Engineer: The target is the flagellar protein FliT from Thiomicrorhabdus, possibly just one domain of it. The binder is a nanobody, and both chains are numbered sequentially.

Target: MDSLEMIKLQLLSHSKNMLNAAQKKDWDRFAALESSWMTLLQHSVSCYGNQLMKIGEELIKDNQKIQACVASQQKKLLKELDKNTKNISSIKSYLK

Starting nanobody: QVQLVESGGGLVQAGGSLRLSCAASGSVHNFDNFGWYRQAPGKERELVAAIEGDGSTDYADSVKGRFTISRDNAKNTVYLQMNSLKPEDTAVYYCNFKGLQIIDGELETVDYWGKGTPVTVSS

Structure prediction before any mutation:
Amino acid sequence: MDSLEMIKLQLLSHSKNMLNAAQKKDWDRFAALESSWMTLLQHSVSCYGNQLMKIGEELIKDNQKIQACVASQQKKLLKELDKNTKNISSIKSYLK
Amino acid sequence: QVQLVESGGGLVQAGGSLRLSCAASGSVHNFDNFGWYRQAPGKERELVAAIEGDGSTDYADSVKGRFTISRDNAKNTVYLQMNSLKPEDTAVYYCNFKGLQIIDGELETVDYWGKGTPVTVSS
């Protein structure tokens, strides 16, 4: 397996693992994977350019799905924060 | 960011030749894709020739055998050799860059254009 094919496999595997972690809401695993992602990606694009174009389209699709999972989690947390804020406000109003 | 500067256009008689140049600067890699497009008055911009990172080329049917796209990676320059020119080749010719780049931390497919170089072929 040559260096280009090895890099393609590394990028695709890493991207799929990040997506899987996000879909399973395994945020500790997601953070660990994400911490090295940009370094791997920057190096790969610098070395191989458009030789990565077809897998690049797949990587972009995976990131879009990851973004959706992150946005859904953020929405849940904001709802919980808003609910807790309203409960605090109601308690304060009652206690006057 | 990628900047593209075309040169080499002008007025030429039918049957003549021109060589267009496109100098690329910025975040350009040896394996990036380039293309030449043209737009005649009142028409849509159309692909003329493309050269991919692996060196493979593609040509519009109307220019096959007459035009040749090539690149000089040391100079980050793409060329279009136009032979056996016809009046219907009259157009503004645009250099195009298509590639993968990381912009603000995101992997993106990008599509940059030069300002164009006019070519007029007189009968």

What is the site like?

Analyst: It is mostly helical, running from target Met38 to Asn63 with a short loop at Gly49. The structures and outcomes here all come from computational prediction, not from laboratory measurement.

Engineer: Take F31N. Binder Phe31, in CDR1, rests against target Tyr48 and Gln51.

Analyst: Predicted affinity holds about level, so the starting design remains the reference. Asn31 hydrogen-bonds to Gln51, perhaps offsetting the lost Tyr48 contact and binder His29's separation from target Ser46.

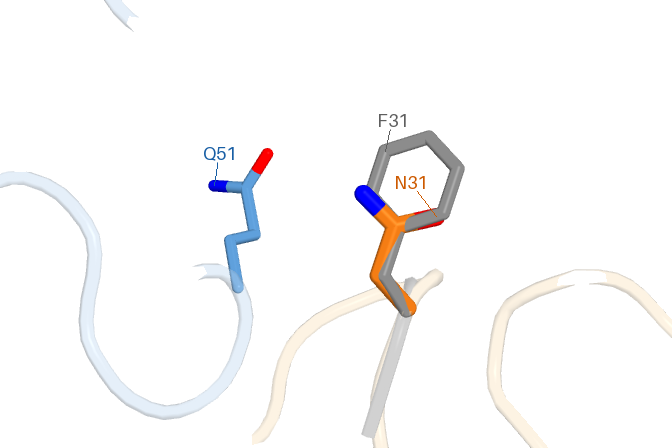
F31N beside target Gln51, with the old binder overlaid on the new pose; old side chains are gray, new ones orange and target residues blue. Only one of the repeated predictions is pictured each time, with dashes for its possible hydrogen bonds; the text counts only contacts that most of the models share.

Engineer: And F31L+L100T? In CDR3, Leu100 touches target Leu52, Met53 and Gly56, and its backbone hydrogen-bonds to Asn50.

Analyst: This mutant is a far poorer predicted binder, with no reliable placement on the target. Threonine may cover that nonpolar patch badly, but the two mutations can't be separated.

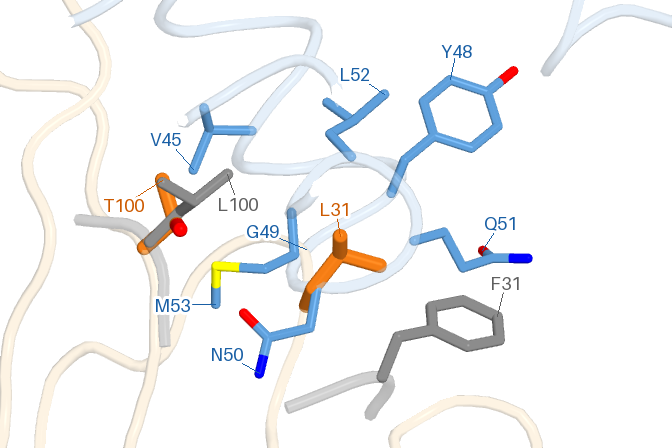
F31L+L100T overlaid on the earlier pose, near target Tyr48, Gln51, Leu52 and Met53.

Engineer: What about N33D+E108R? Asn33 in CDR1 lies against target Asn50, while Glu108 in CDR3 grazes Ile60.

Analyst: Predicted affinity rises, and this becomes the reference. Asp33 adds a hydrogen bond to Asn50, whose amide suits a carboxylate partner, while Arg108 stays peripheral. Binder His29 gains target Gly49, and binder Glu106 loses its bond to Asn63. Neither mutation can take the credit from this mutant alone.

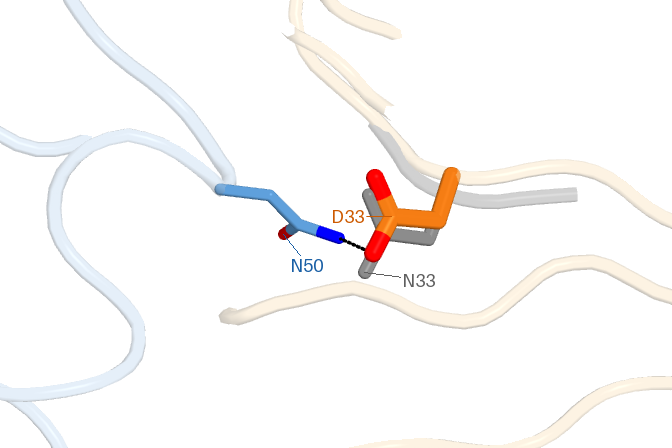
N33D beside target Asn50.

Engineer: Does F31I change things, replacing the ring against target Tyr48 and Gln51?

Analyst: The modelled interaction gets weaker. Ile31 makes no lasting contact, and binder Asp33 lies less snugly against Asn50. Since asparagine is tolerated, shape probably matters more here than hydrophobicity.

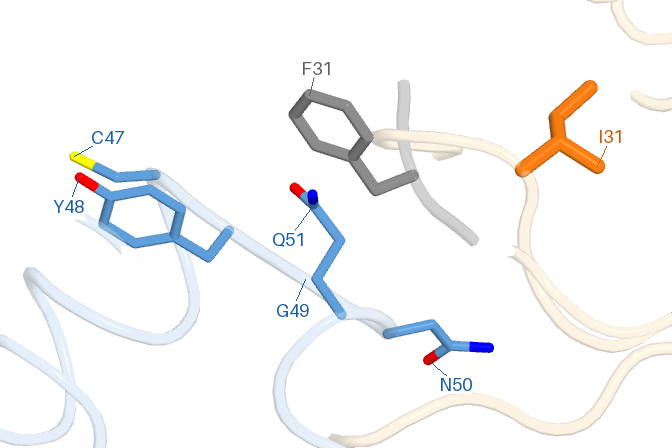
F31I near target Tyr48, Asn50 and Gln51.

Engineer: Consider H29S+I102W. His29 in CDR1 contacts target Val45, Ser46 and Gly49; Ile102 in CDR3 contacts Met38, Leu41 and Gln42.

Analyst: The pair is strongly disfavored by the calculation, which finds no dependable pose. Tryptophan may be too bulky against that helix, though serine could contribute too.

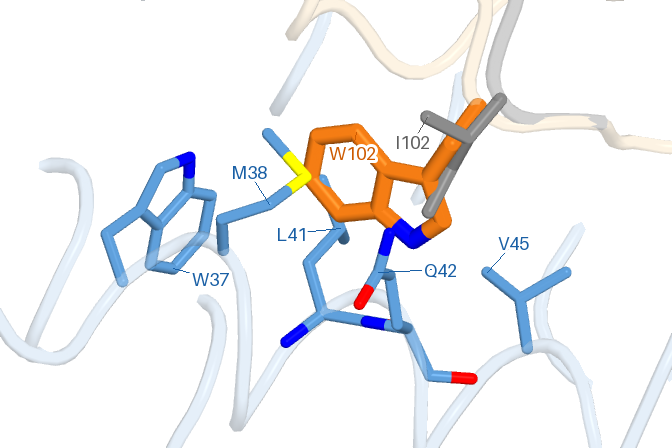
I102W overlaid on the earlier pose, near target Met38, Leu41 and Gln42.

Engineer: How does H29D fare at that Val45, Ser46 and Gly49 patch?

Analyst: It is expected to hurt. Asp29 drifts out of contact, and binder Phe31 loses Tyr48. This uncharged surface probably offers a carboxylate little in return for shedding water.

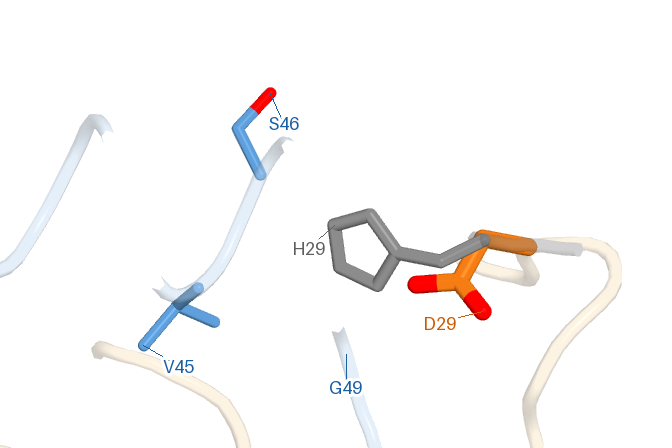
H29D near target Val45, Ser46 and Gly49.

Engineer: And K98T? Lys98 in CDR3 hydrogen-bonds to target Asn50 through its backbone.

Analyst: Predicted affinity falls. Thr98 only brushes Asn50, and binder His29 loses Gly49. Threonine branches right beside the backbone, which may shift it out of bonding position.

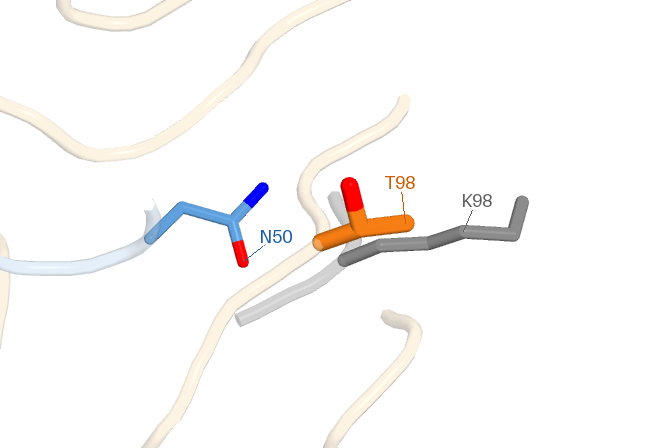
K98T beside target Asn50.

Engineer: What of H29F+D32Y? His29 sits on the same patch, and Asp32 in CDR1 skims target Gly49 and Asn50.

Analyst: That gives a poorer predicted binder. Tyr32 reaches Asn50, but Phe29 finds no stable contact. Binder Phe31 trades Gln51 for Cys47 and a backbone bond with Asn50, suggesting that the two rings together rearrange CDR1.

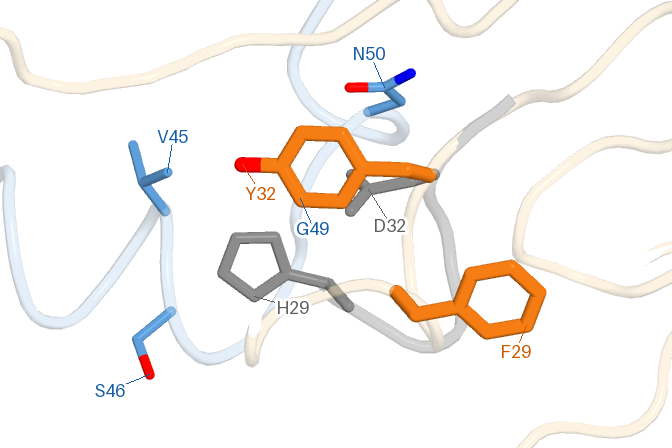
H29F+D32Y near target Val45, Ser46, Gly49 and Asn50.

Engineer: Does K98H affect the backbone link to target Asn50?

Analyst: The modelled interaction is essentially unchanged, and Lys98 stays. His98 keeps the bond, suggesting that backbone placement matters more than lysine's charge.

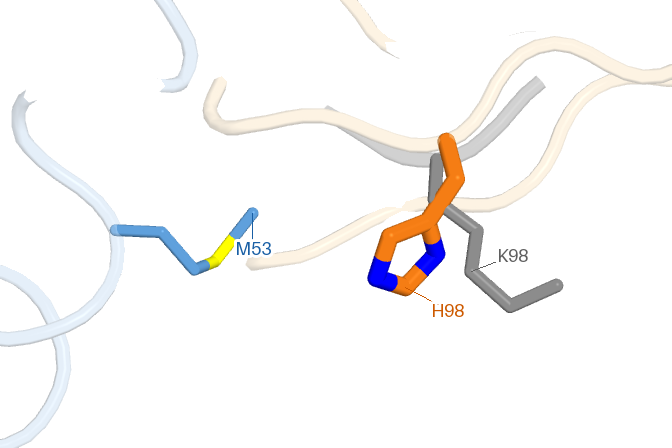
K98H near target Met53.

Engineer: Now G53Y. Binder Gly53, in CDR2, has no regular contact with the target.

Analyst: It is favored by the calculation and joins the reference. Tyr53 lies against target Asn50 and Gln51, and binder Phe31 gains a backbone-to-backbone hydrogen bond with Asn50. The ring probably covers surface that glycine cannot reach.

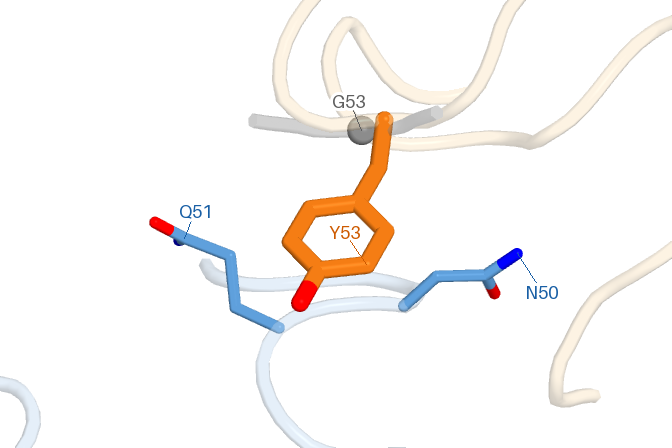
G53Y beside target Asn50 and Gln51.

Engineer: What does L107M do? Leu107 in CDR3 nestles among target Leu41, Gly56, Leu59 and Ile60.

Analyst: Predicted affinity falls sharply. Met107 misses Ile60, while binder Leu100 loses Gly56 and Ile102 loses Met38. Leucine's forked shape seems to seat this whole nonpolar cluster better than a flexible, unbranched chain.

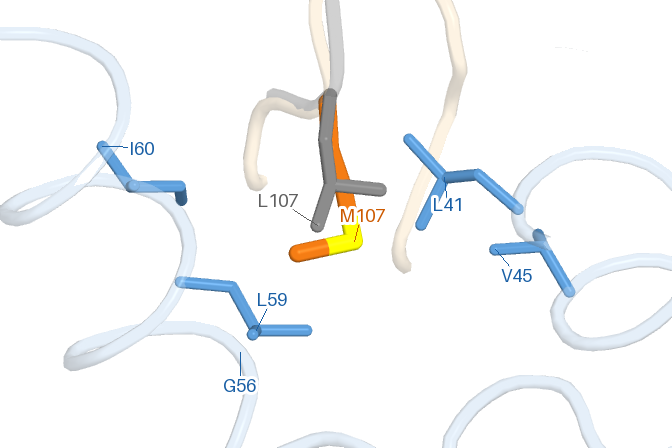
L107M among target Leu41, Gly56, Leu59 and Ile60.

Engineer: And G99S? Gly99 in CDR3 only grazes target Asn50 and Met53.

Analyst: The calculation is largely indifferent, so glycine stays. Ser99 remains marginal. Binder Glu52 gains a salt bridge to target Lys54, possibly balancing CDR1's loss of Ser46, Tyr48 and the Phe31 backbone bond.

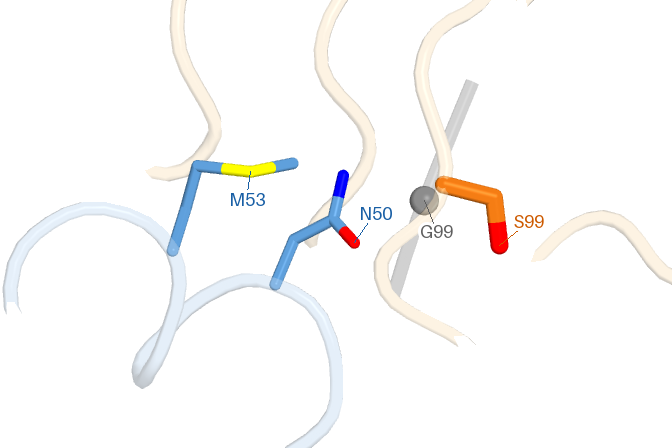
G99S near target Asn50 and Met53.

Engineer: D33N restores the original residue where Asp33 hydrogen-bonds to target Asn50. What follows?

Analyst: The modelled interaction weakens. Asn33 hardly reaches Asn50, and the Phe31 backbone bond also goes. This isolates a benefit from Asp33, plausibly as the stronger hydrogen-bond acceptor. Arg108's contribution remains unknown.

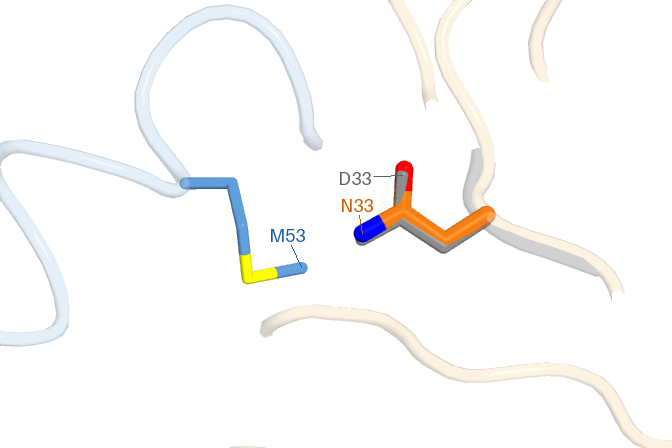
D33N near target Met53, with the old binder overlaid on the new pose.

Engineer: How about G99W, at the glycine skirting target Asn50 and Met53?

Analyst: This mutation is expected to hurt. Trp99 adds no real contact, while CDR1 loses Ser46, Tyr48 and the Phe31 backbone bond. Serine causes those losses too, but here no salt bridge appears to compensate.

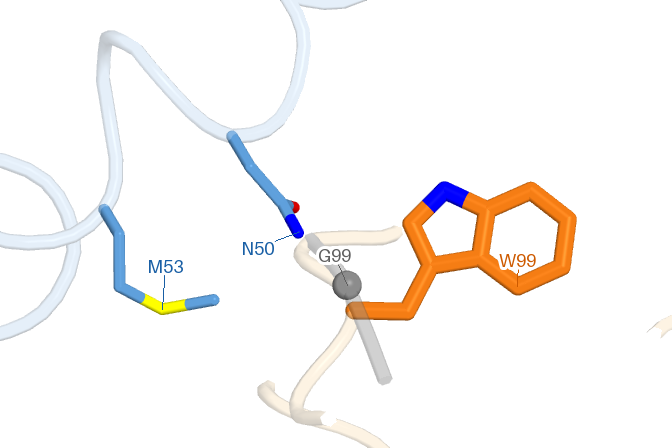
G99W near target Asn50 and Met53.

Engineer: Take H29T. His29 currently touches target Val45, Ser46 and Gly49 and hydrogen-bonds to Val45's backbone.

Analyst: The mutant is a better predicted binder and becomes the reference. Thr29 keeps only Ser46 and Gly49, so the contacts don't explain the gain. A compact, neutral, polar side chain may simply fit more comfortably.

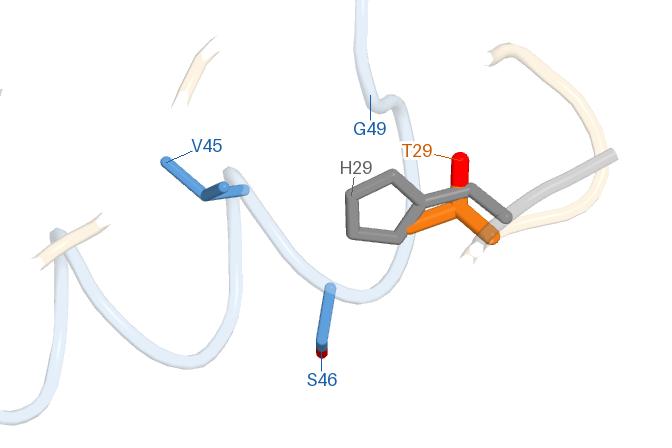
H29T near target Val45, Ser46 and Gly49.

Engineer: And I102F+L107A? Ile102 meets target Met38, Leu41 and Gln42; Leu107 meets Leu41, Gly56, Leu59 and Ile60.

Analyst: The modelled interaction gets much weaker, and the pose becomes uncertain. Alanine could leave a cavity and phenylalanine could crowd the helix; either or both may be responsible.

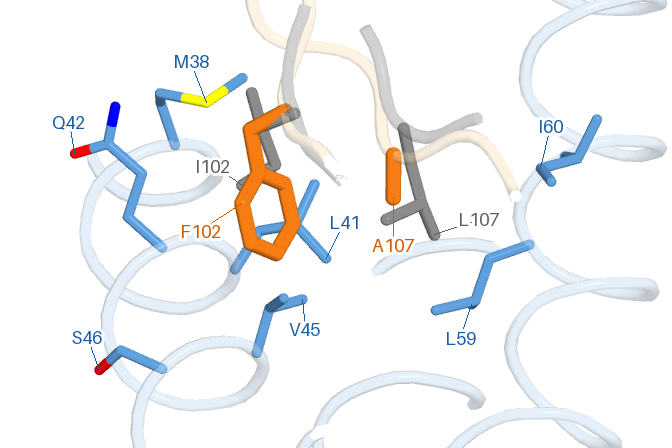
I102F+L107A overlaid on the earlier pose, near target Met38, Leu41, Leu59 and Ile60.

Engineer: What happens with G99I, again at the edge of target Asn50 and Met53?

Analyst: Predicted affinity drops steeply. Ile99 hardly engages, binder Thr29 loses both contacts, and the Phe31 backbone bond breaks, although the Glu52 salt bridge forms. Branching beside the backbone may distort CDR3 more than serine or tryptophan does.

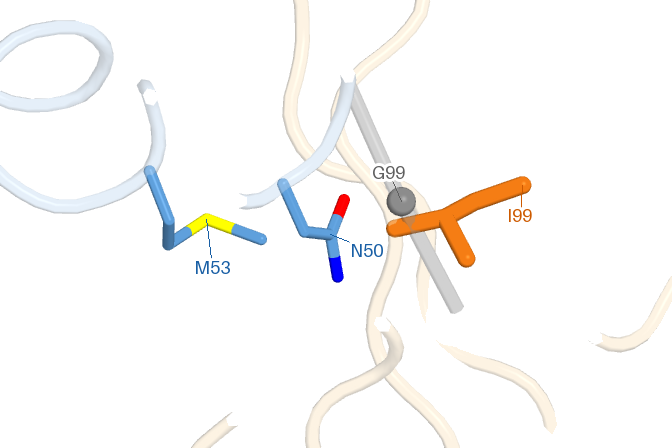
G99I near target Asn50 and Met53.

Engineer: Consider D33Y+E106T. Asp33 bonds to target Asn50, and Glu106 in CDR3 now just brushes Asn63.

Analyst: The calculation heavily disfavors it. Tyr33 is out of contact, Thr106 stays marginal, and CDR1 loses Ser46, Gly49 and Tyr48. Losing the aspartate probably contributes, given D33N, but Thr106's share is unresolved.

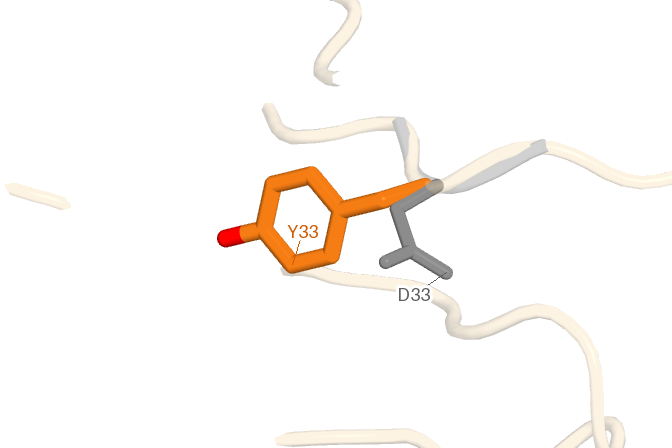
D33Y, with the old binder overlaid on the new pose and no target residue close enough to draw.

Engineer: And T29I, where Thr29 rests on target Ser46 and Gly49?

Analyst: It is a much poorer predicted binder. Ile29 leaves both and merely skims Val45. It shares threonine's branching, so the extra bulk or missing hydroxyl is the likely cause.

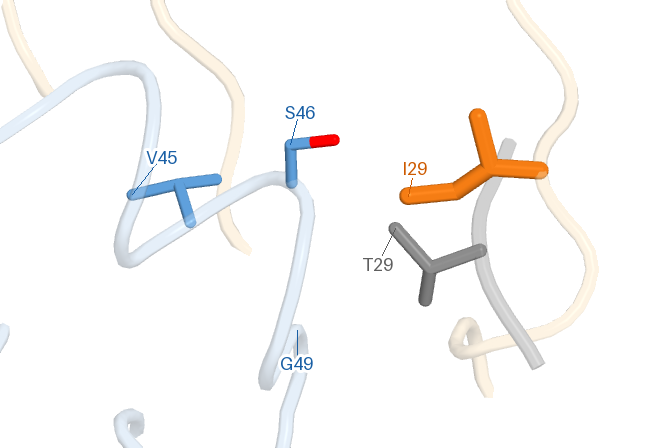
T29I near target Val45, Ser46 and Gly49.

Engineer: Which design comes out best overall?

Analyst: H29T+N33D+G53Y+E108R, a far better predicted binder than the starting nanobody, with a confidently modelled interface.

Its sequence: QVQLVESGGGLVQAGGSLRLSCAASGSVTNFDDFGWYRQAPGKERELVAAIEYDGSTDYADSVKGRFTISRDNAKNTVYLQMNSLKPEDTAVYYCNFKGLQIIDGELRTVDYWGKGTPVTVSS

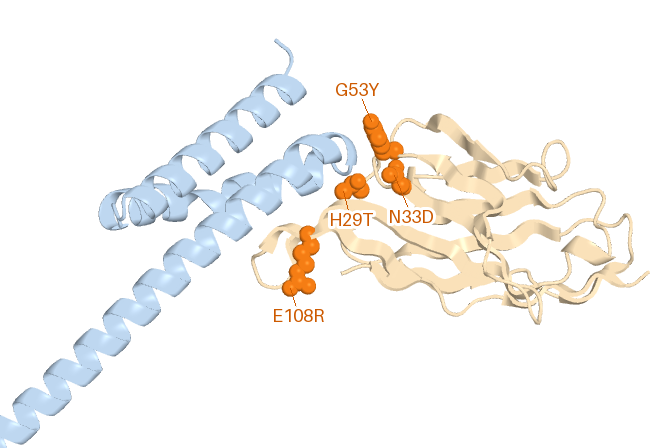
The final complex, with the target pale blue, the binder pale orange and the changed side chains as orange spheres.

Engineer: So what does this target want from a binder?

Analyst: The predictions favor a polar network around target Asn50, which hydrogen-bonds to binder Asp33 and the backbones of Phe31, Lys98 and Leu100. Binder Tyr53 covers Asn50 and Gln51, Phe31 leans on Tyr48 and Gln51, and small, neutral Thr29 suits Ser46 and Gly49. Asparagine at 31 and histidine at 98 are tolerated.

They also favor keeping the branched, nonpolar Leu100, Ile102 and Leu107 against the target's helices, with binder Thr109 resting on Met53. Of those three, only Leu107 is mutated alone, and even methionine is a poor substitute.

The calculations argue against aspartate or isoleucine at binder position 29, isoleucine at 31, giving up Asp33, threonine at 98, and side chains much larger than serine at 99.